# Side-chain changes in an antibody Fv against a Vibrio GrlR family protein

A loop tryptophan, surrounded by side chains of the starting antibody Fv, marked the site on the target, a GrlR family regulatory protein from Vibrio. All structures and binding effects described here were computed, not measured.

Target sequence: MKEGIYQVSFLSSQCICGQGILVIKDGSVNGGDSGFIYSGKLYDRQGKCHVELMVKQWNERAESIFGAIDQFQLTLEANRVGDDHFTATGCIFNWPQARLTIEGQYLAQAA

Starting Fv: VH: QVQLQQSGAELVRPGTSVKVSCKASGYTLTSFLMEWIKQRPGQGLEWIGVIAPKMDLTNYNEKFRVKATLTADKSSSTAYMQLSSLTSDDSAVYFCARGNLNYWGQGTLVTVSA VL: DIVMTQAAPSVPVTPGESVSISCRSSKSSDDFFYTARIFWFLQRPGQSPQVLIYRNSKRFSGVPDRFSGSGSGTAFTLRISRVEAEDVGVYYCMQSWQPIRTFGSGTRLEIK

Binder residues carry the label VH or VL and are numbered sequentially along each chain; unlabelled residues belong to the target. Each trial altered the best design so far, called the working design.

## Trial 1: VH L to Y at position 33, T to G at 58; VL F to L at 32, R to L at 55

VH L33 lay against I69, the VH T58 backbone hydrogen-bonded to W95, VL F32 touched G40 and K41, and VL R55 formed a salt bridge with D70. In predicted binding, the variant fell far short of the starting design and was discarded. It had no reliable pose, leaving the cause unclear.

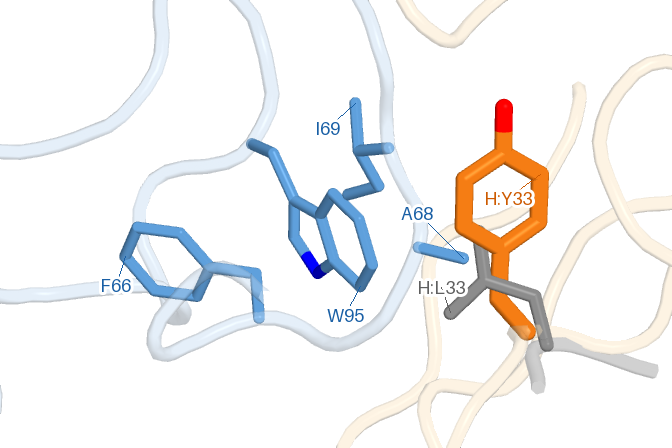
VH L to Y at position 33 near F66, A68, I69 and W95, with the old side chain gray, the new orange and target residues blue. Dashes in these pictures mark polar contacts in a single prediction; the description keeps to bonds found in a majority of the models.

## Trial 2: VH F to Y at position 32, L to N at 33, L to I at 57; VL T to Y at 35

VH F32 touched A68, VH L33 touched I69, and VH L57 met F66, W95, Q97 and A98. The VL T35 backbone hydrogen-bonded to Q71. The changes were predicted to stabilize binding and were kept.

VH Y32 and VH I57 retained their predecessors' partners, while VL Y35 rested on Q71. VH N33 and the unchanged VH N100 hydrogen-bonded to the backbone of F66 and A68, respectively. Satisfying this loop's polar main chain may have helped.

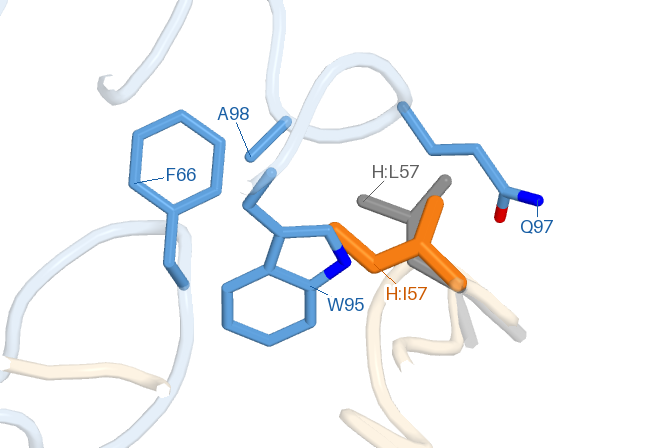
VH L to I at position 57 near F66, W95, Q97 and A98.

## Trial 3: VH S to N at position 31, A to L at 52; VL I to F at 100

VH S31 grazed E63, G67 and A68, VH A52 touched W95, and VL I100 touched N94. The computed outcome was flat for binding, so the working design stood. VH L52 additionally reached F66, but the hydrogen bonds from VH N33 and VH N100 disappeared, perhaps offsetting that packing.

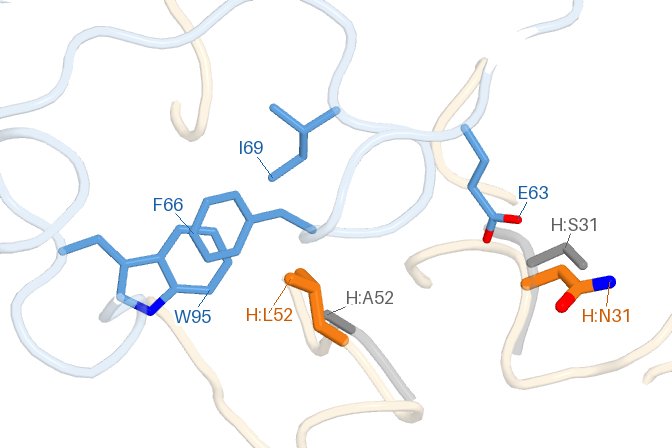
VH A to L at position 52 and S to N at 31 near E63, F66, I69 and W95.

## Trial 4: VH K to R at position 54, M to E at 55; VL Y to F at 34

VH K54 and VH M55, in CDR-H2, only skimmed the surface around Q14 and I65; VL Y34 had no persistent contact. The variant was a better predicted binder and became the working design. VH R54 settled against Q14, VH E55 against Q14 and F66, and VH N33 gained a main-chain hydrogen bond with G67. A closer fit was the likely benefit.

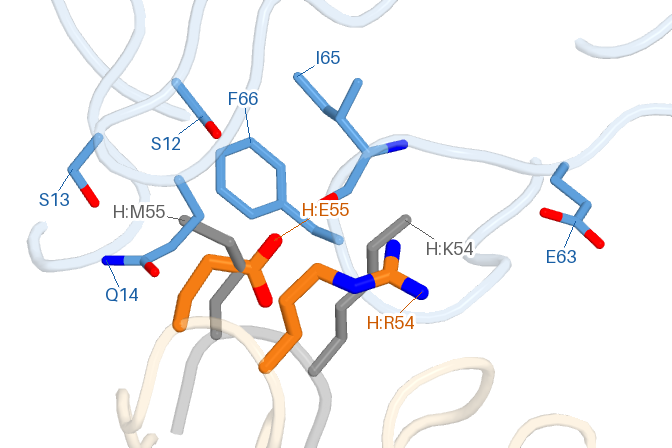
VH M to E at position 55 and K to R at 54 near Q14, E63, I65 and F66.

## Trial 5: VH R to D at position 54, E to D at 55; VL F to I at 32, Y to D at 54

The VH pair covered Q14 and F66, VL F32 met S39, G40 and M54, and framework residue VL Y54 hydrogen-bonded to E60. The variant showed greatly reduced predicted binding and was dropped. No dependable pose emerged, but the added aspartates may have been repelled by E60 and E63.

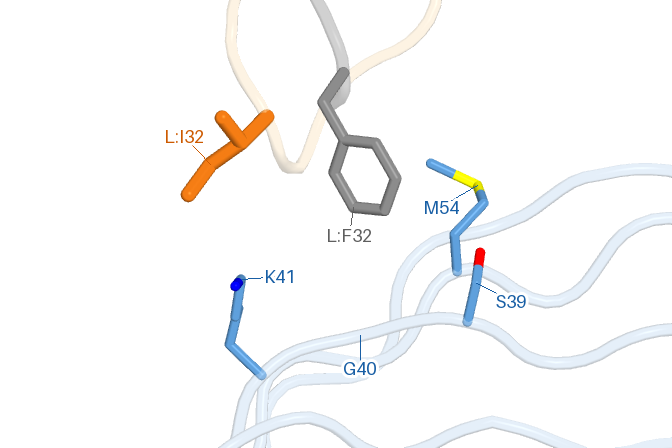
VL F to I at position 32 near S39, G40, K41 and M54.

## Trial 6: VL F to Y at position 33, W to F at 97

VL F33 lay across E52, M54 and Q73, while VL W97 covered F93 and N94 and bonded to N94 through its backbone. Modelled binding greatly underperformed that of the working design, which was retained. The pose was uncertain; losing the broad indole surface was one possible cause.

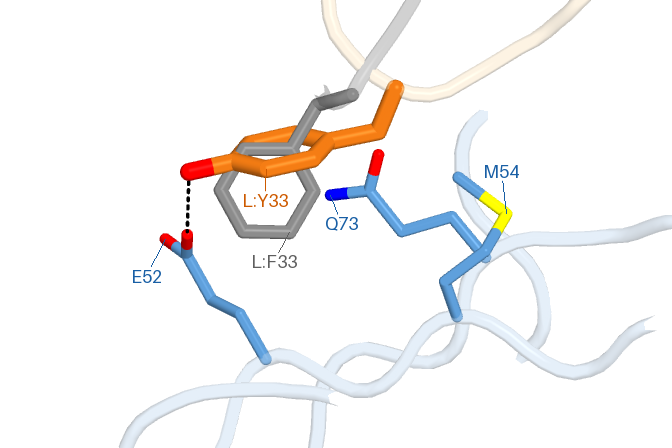
VL F to Y at position 33 near E52, M54 and Q73.

## Trial 7: VH I to L at position 57; VL Y to E at 35

VH I57 contacted F66, W95, Q97 and A98, and VL Y35 covered M54 and Q71. The pair was predicted to destabilize binding and was not kept. VH L57 missed F66, and VL E35 made only a backbone hydrogen bond to Q71. Reduced packing at either site could have been responsible.

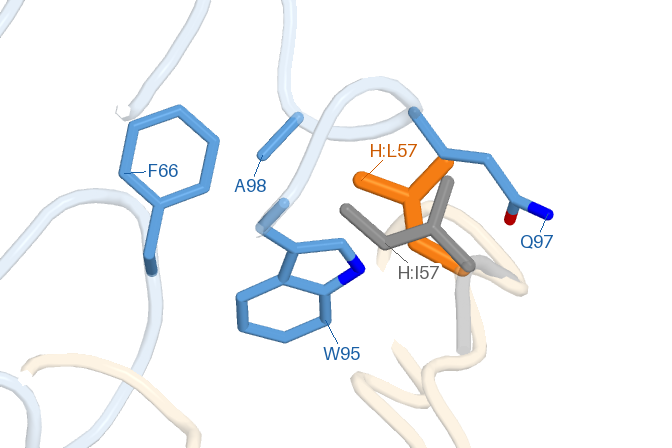
VH I to L at position 57 near F66, W95, Q97 and A98.

## Trial 8: VL R to D at position 37, Q to N at 98

VL R37 formed a salt bridge with D70 and a hydrogen bond to Q71; VL Q98 touched I69 and bonded to D70. The computed outcome was positive for binding, and both changes were adopted.

VL N98 kept both partners and bonded to the Q71 backbone, while VH N100 gained a bond to the A68 backbone. VL D37 still bonded to Q71 but placed a like charge beside D70, so the contacts did not fully explain the gain.

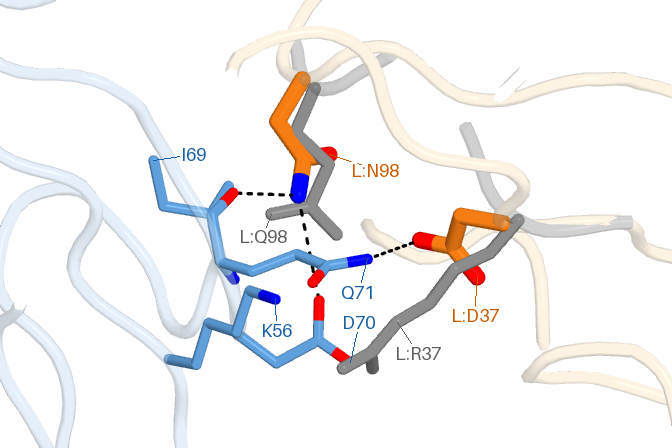
VL Q to N at position 98 and R to D at 37 near K56, I69, D70 and Q71.

## Trial 9: VH V to H at position 50, I to V at 57; VL F to L at 33

VH V50 and VH I57 both lay against W95, and VL F33 spanned E52, M54 and Q73. The variant was predicted to be a far worse binder and was discarded. Its placement was unreliable, although a polar histidine and smaller hydrophobic side chains plausibly fitted these surfaces poorly.

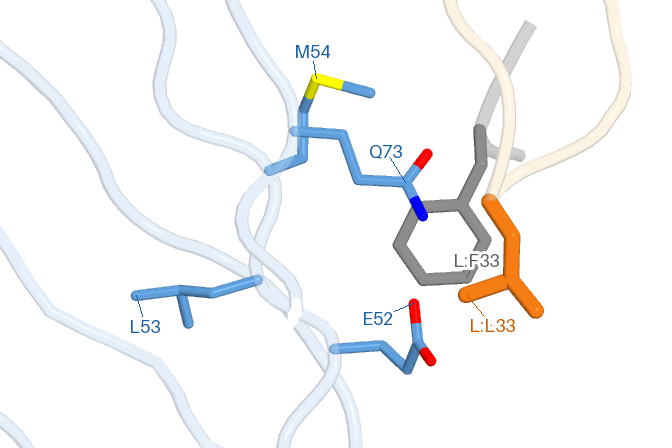
VL F to L at position 33 near E52, L53, M54 and Q73.

## Trial 10: VH Y to F at position 32, N to D at 100; VL R to I at 55, I to Y at 100

VH Y32 and VH N100 engaged A68, and VL I100 touched N94. VL R55 bonded to Q57 and formed salt bridges with E60 and D70. The variant showed sharply reduced computed binding and was dropped.

VL I55 merely touched Q57, and both VH residues lost A68. Removing a cation and adding an anion near an acidic loop probably outweighed new bonds, including one from VL Y100 to the N94 backbone.

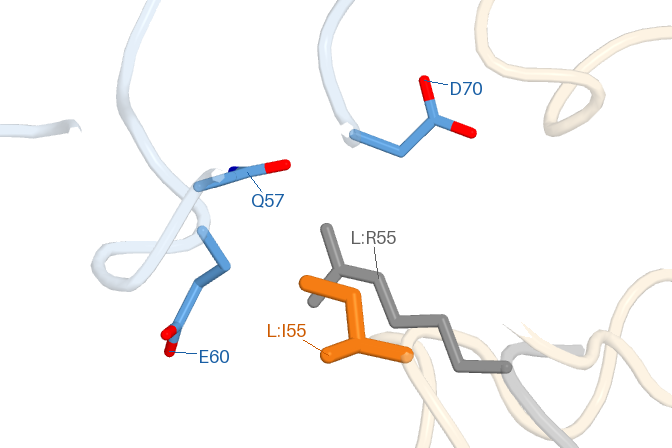
VL R to I at position 55 near Q57, E60 and D70.

## Trial 11: VH E to D at position 55, N to D at 59; VL F to Y at 32

VH E55 met Q14 and F66, VH N59 touched W95 and bonded to the N94 backbone, and VL F32 met S39 and M54. Predicted binding underperformed that of the working design, which stayed.

VH D55 bonded to S13 but lost F66, and VL Y32 shifted to K41. VH D59 lost the N94 bond, presumably because aspartate lacks the amide's hydrogen-bond donor.

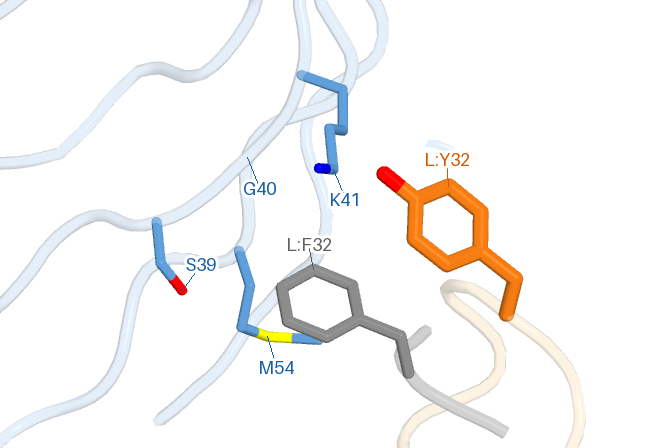
VL F to Y at position 32 near S39, G40, K41 and M54.

## Trial 12: VH E to L at position 55; VL F to Y at 33, N to Y at 98

VH E55 touched Q14 and F66, VL F33 touched E52, M54 and Q73, and VL N98 engaged I69, D70 and Q71. The changes were modelled as stabilizing for binding and were carried forward.

VL Y98 nestled against I69, F72 and W95, a hydrophobic patch likely to suit its ring. VH L55 kept Q14 and F66, and VH S31 and VH R54 gained polar contacts with E63. VL Y33 met K41 and E52, its backbone bonding to Q73. Its acceptance here suggested that losing VL W97 had been the problem in trial 6, although the backgrounds differed.

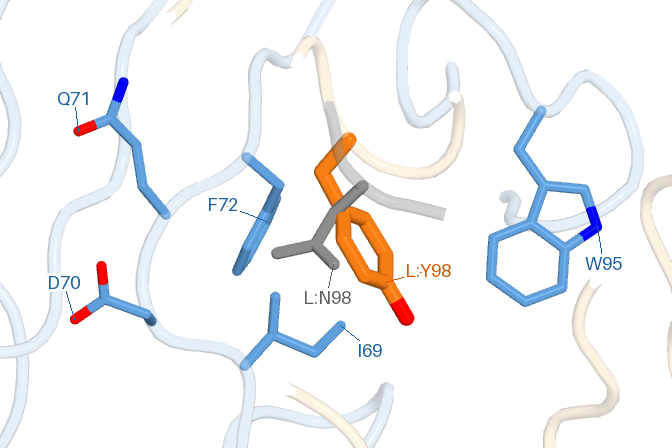
VL N to Y at position 98 near I69, D70, Q71, F72 and W95.

## Trial 13: VH N to R at position 33; VL Y to F at 35

VH N33 only brushed F66, I69 and W95, while VL Y35 lay on M54 and Q73, its backbone bonding to Q73. The computed outcome was strongly negative for binding, and neither change was kept.

VH R33 reached A68, I69 and W95, but VL F35 lost Q73, and VH S31 and VH R54 lost their bonds to E63. The bulky arginine may have displaced its neighbours.

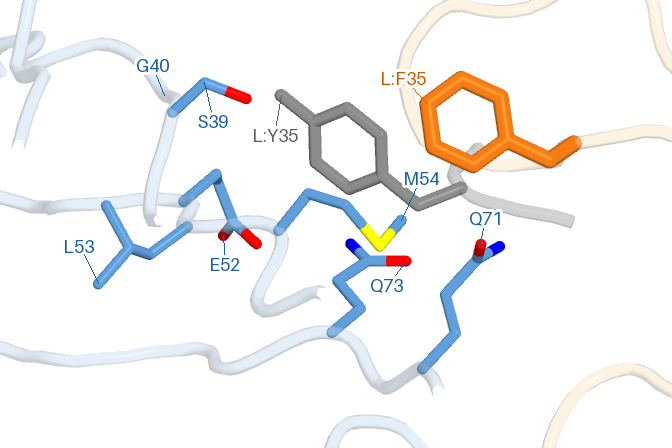
VL Y to F at position 35 near E52, M54, Q71 and Q73.

## Trial 14: VL Y to L at position 35, Y to R at 98, P to S at 99

VL Y35 covered M54 and Q73, VL Y98 met I69, F72 and W95, and VL P99 touched N94 and W95. The variant was a much worse predicted binder and was discarded. VL L35 made little contact, VL R98 turned toward Q73, F93 and N94, and VL S99 bonded to the F93 backbone. These contacts apparently could not replace the hydrophobic packing.

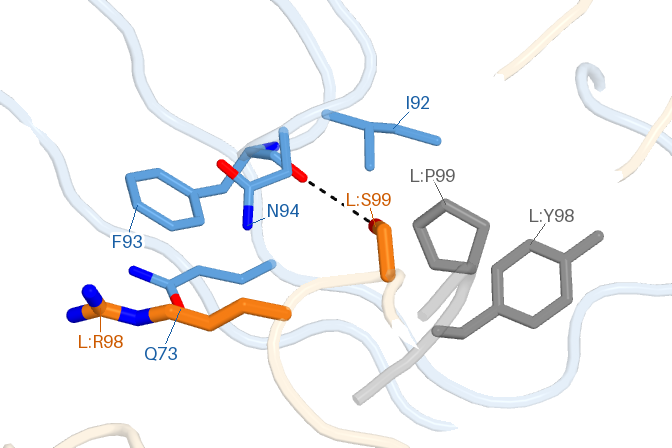
VL Y to R at position 98 and P to S at 99 near Q73, I92, F93 and N94, with the old binder superimposed on the new pose.

## Trial 15: VL F to M at position 32, Y to W at 33, F to L at 34, Y to K at 98

VL F32 and VL Y33 shared K41, VL F34 grazed Q73, and VL Y98 occupied the hydrophobic patch. The variant showed greatly reduced modelled binding and was dropped.

VL M32 and VL W33 preserved most contacts, and VL L34 reached F93. VL K98 formed a salt bridge with D70 but gave up F72 and W95, possibly a costly exchange; the VH bonds to E63 also vanished.

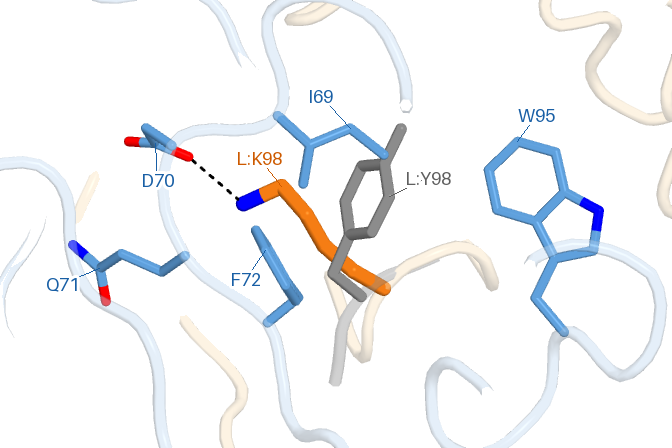
VL Y to K at position 98 near I69, D70, Q71, F72 and W95.

## The final design and the target's preferences

The design from trial 12 was the best overall, with a confidently modelled interface and far better predicted binding than the start.

Final Fv: VH: QVQLQQSGAELVRPGTSVKVSCKASGYTLTSYNMEWIKQRPGQGLEWIGVIAPRLDITNYNEKFRVKATLTADKSSSTAYMQLSSLTSDDSAVYFCARGNLNYWGQGTLVTVSA VL: DIVMTQAAPSVPVTPGESVSISCRSSKSSDDFYFYADIFWFLQRPGQSPQVLIYRNSKRFSGVPDRFSGSGSGTAFTLRISRVEAEDVGVYYCMQSWYPIRTFGSGTRLEIK

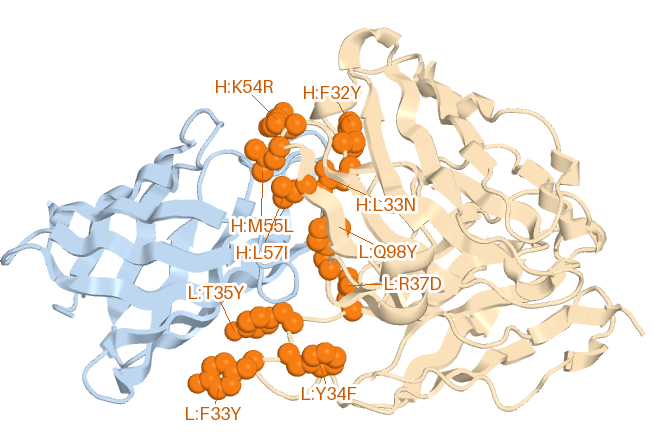
The final complex, with the target pale blue, the binder pale orange and side chains that differ from the start as orange spheres.

Because changes always came in groups, preferences at single positions remained inferences. The predictions favored a nonpolar enclosure for W95, built from VH V50, VH A52, VH I57, VL P99 and an aromatic VL Y98 that also reached I69 and F72. Beside it, they favored VL W97 over F93 and N94, an amide at VH 59 for the N94 backbone, and a side chain at VH 55 able to reach F66. Aromatic rings at VL 32, 33 and 35 suited the target's strands.

Along the acidic loop, the predictions favored arginines at VH 54 and VL 55, facing E63 and D70, and small neutral polar residues at VH 31, 33 and 100. They disfavored sets of changes that removed those arginines, put bulky residues at VH 33, shrank VL W97, or replaced the ring at VL 35 or 98 with a charge.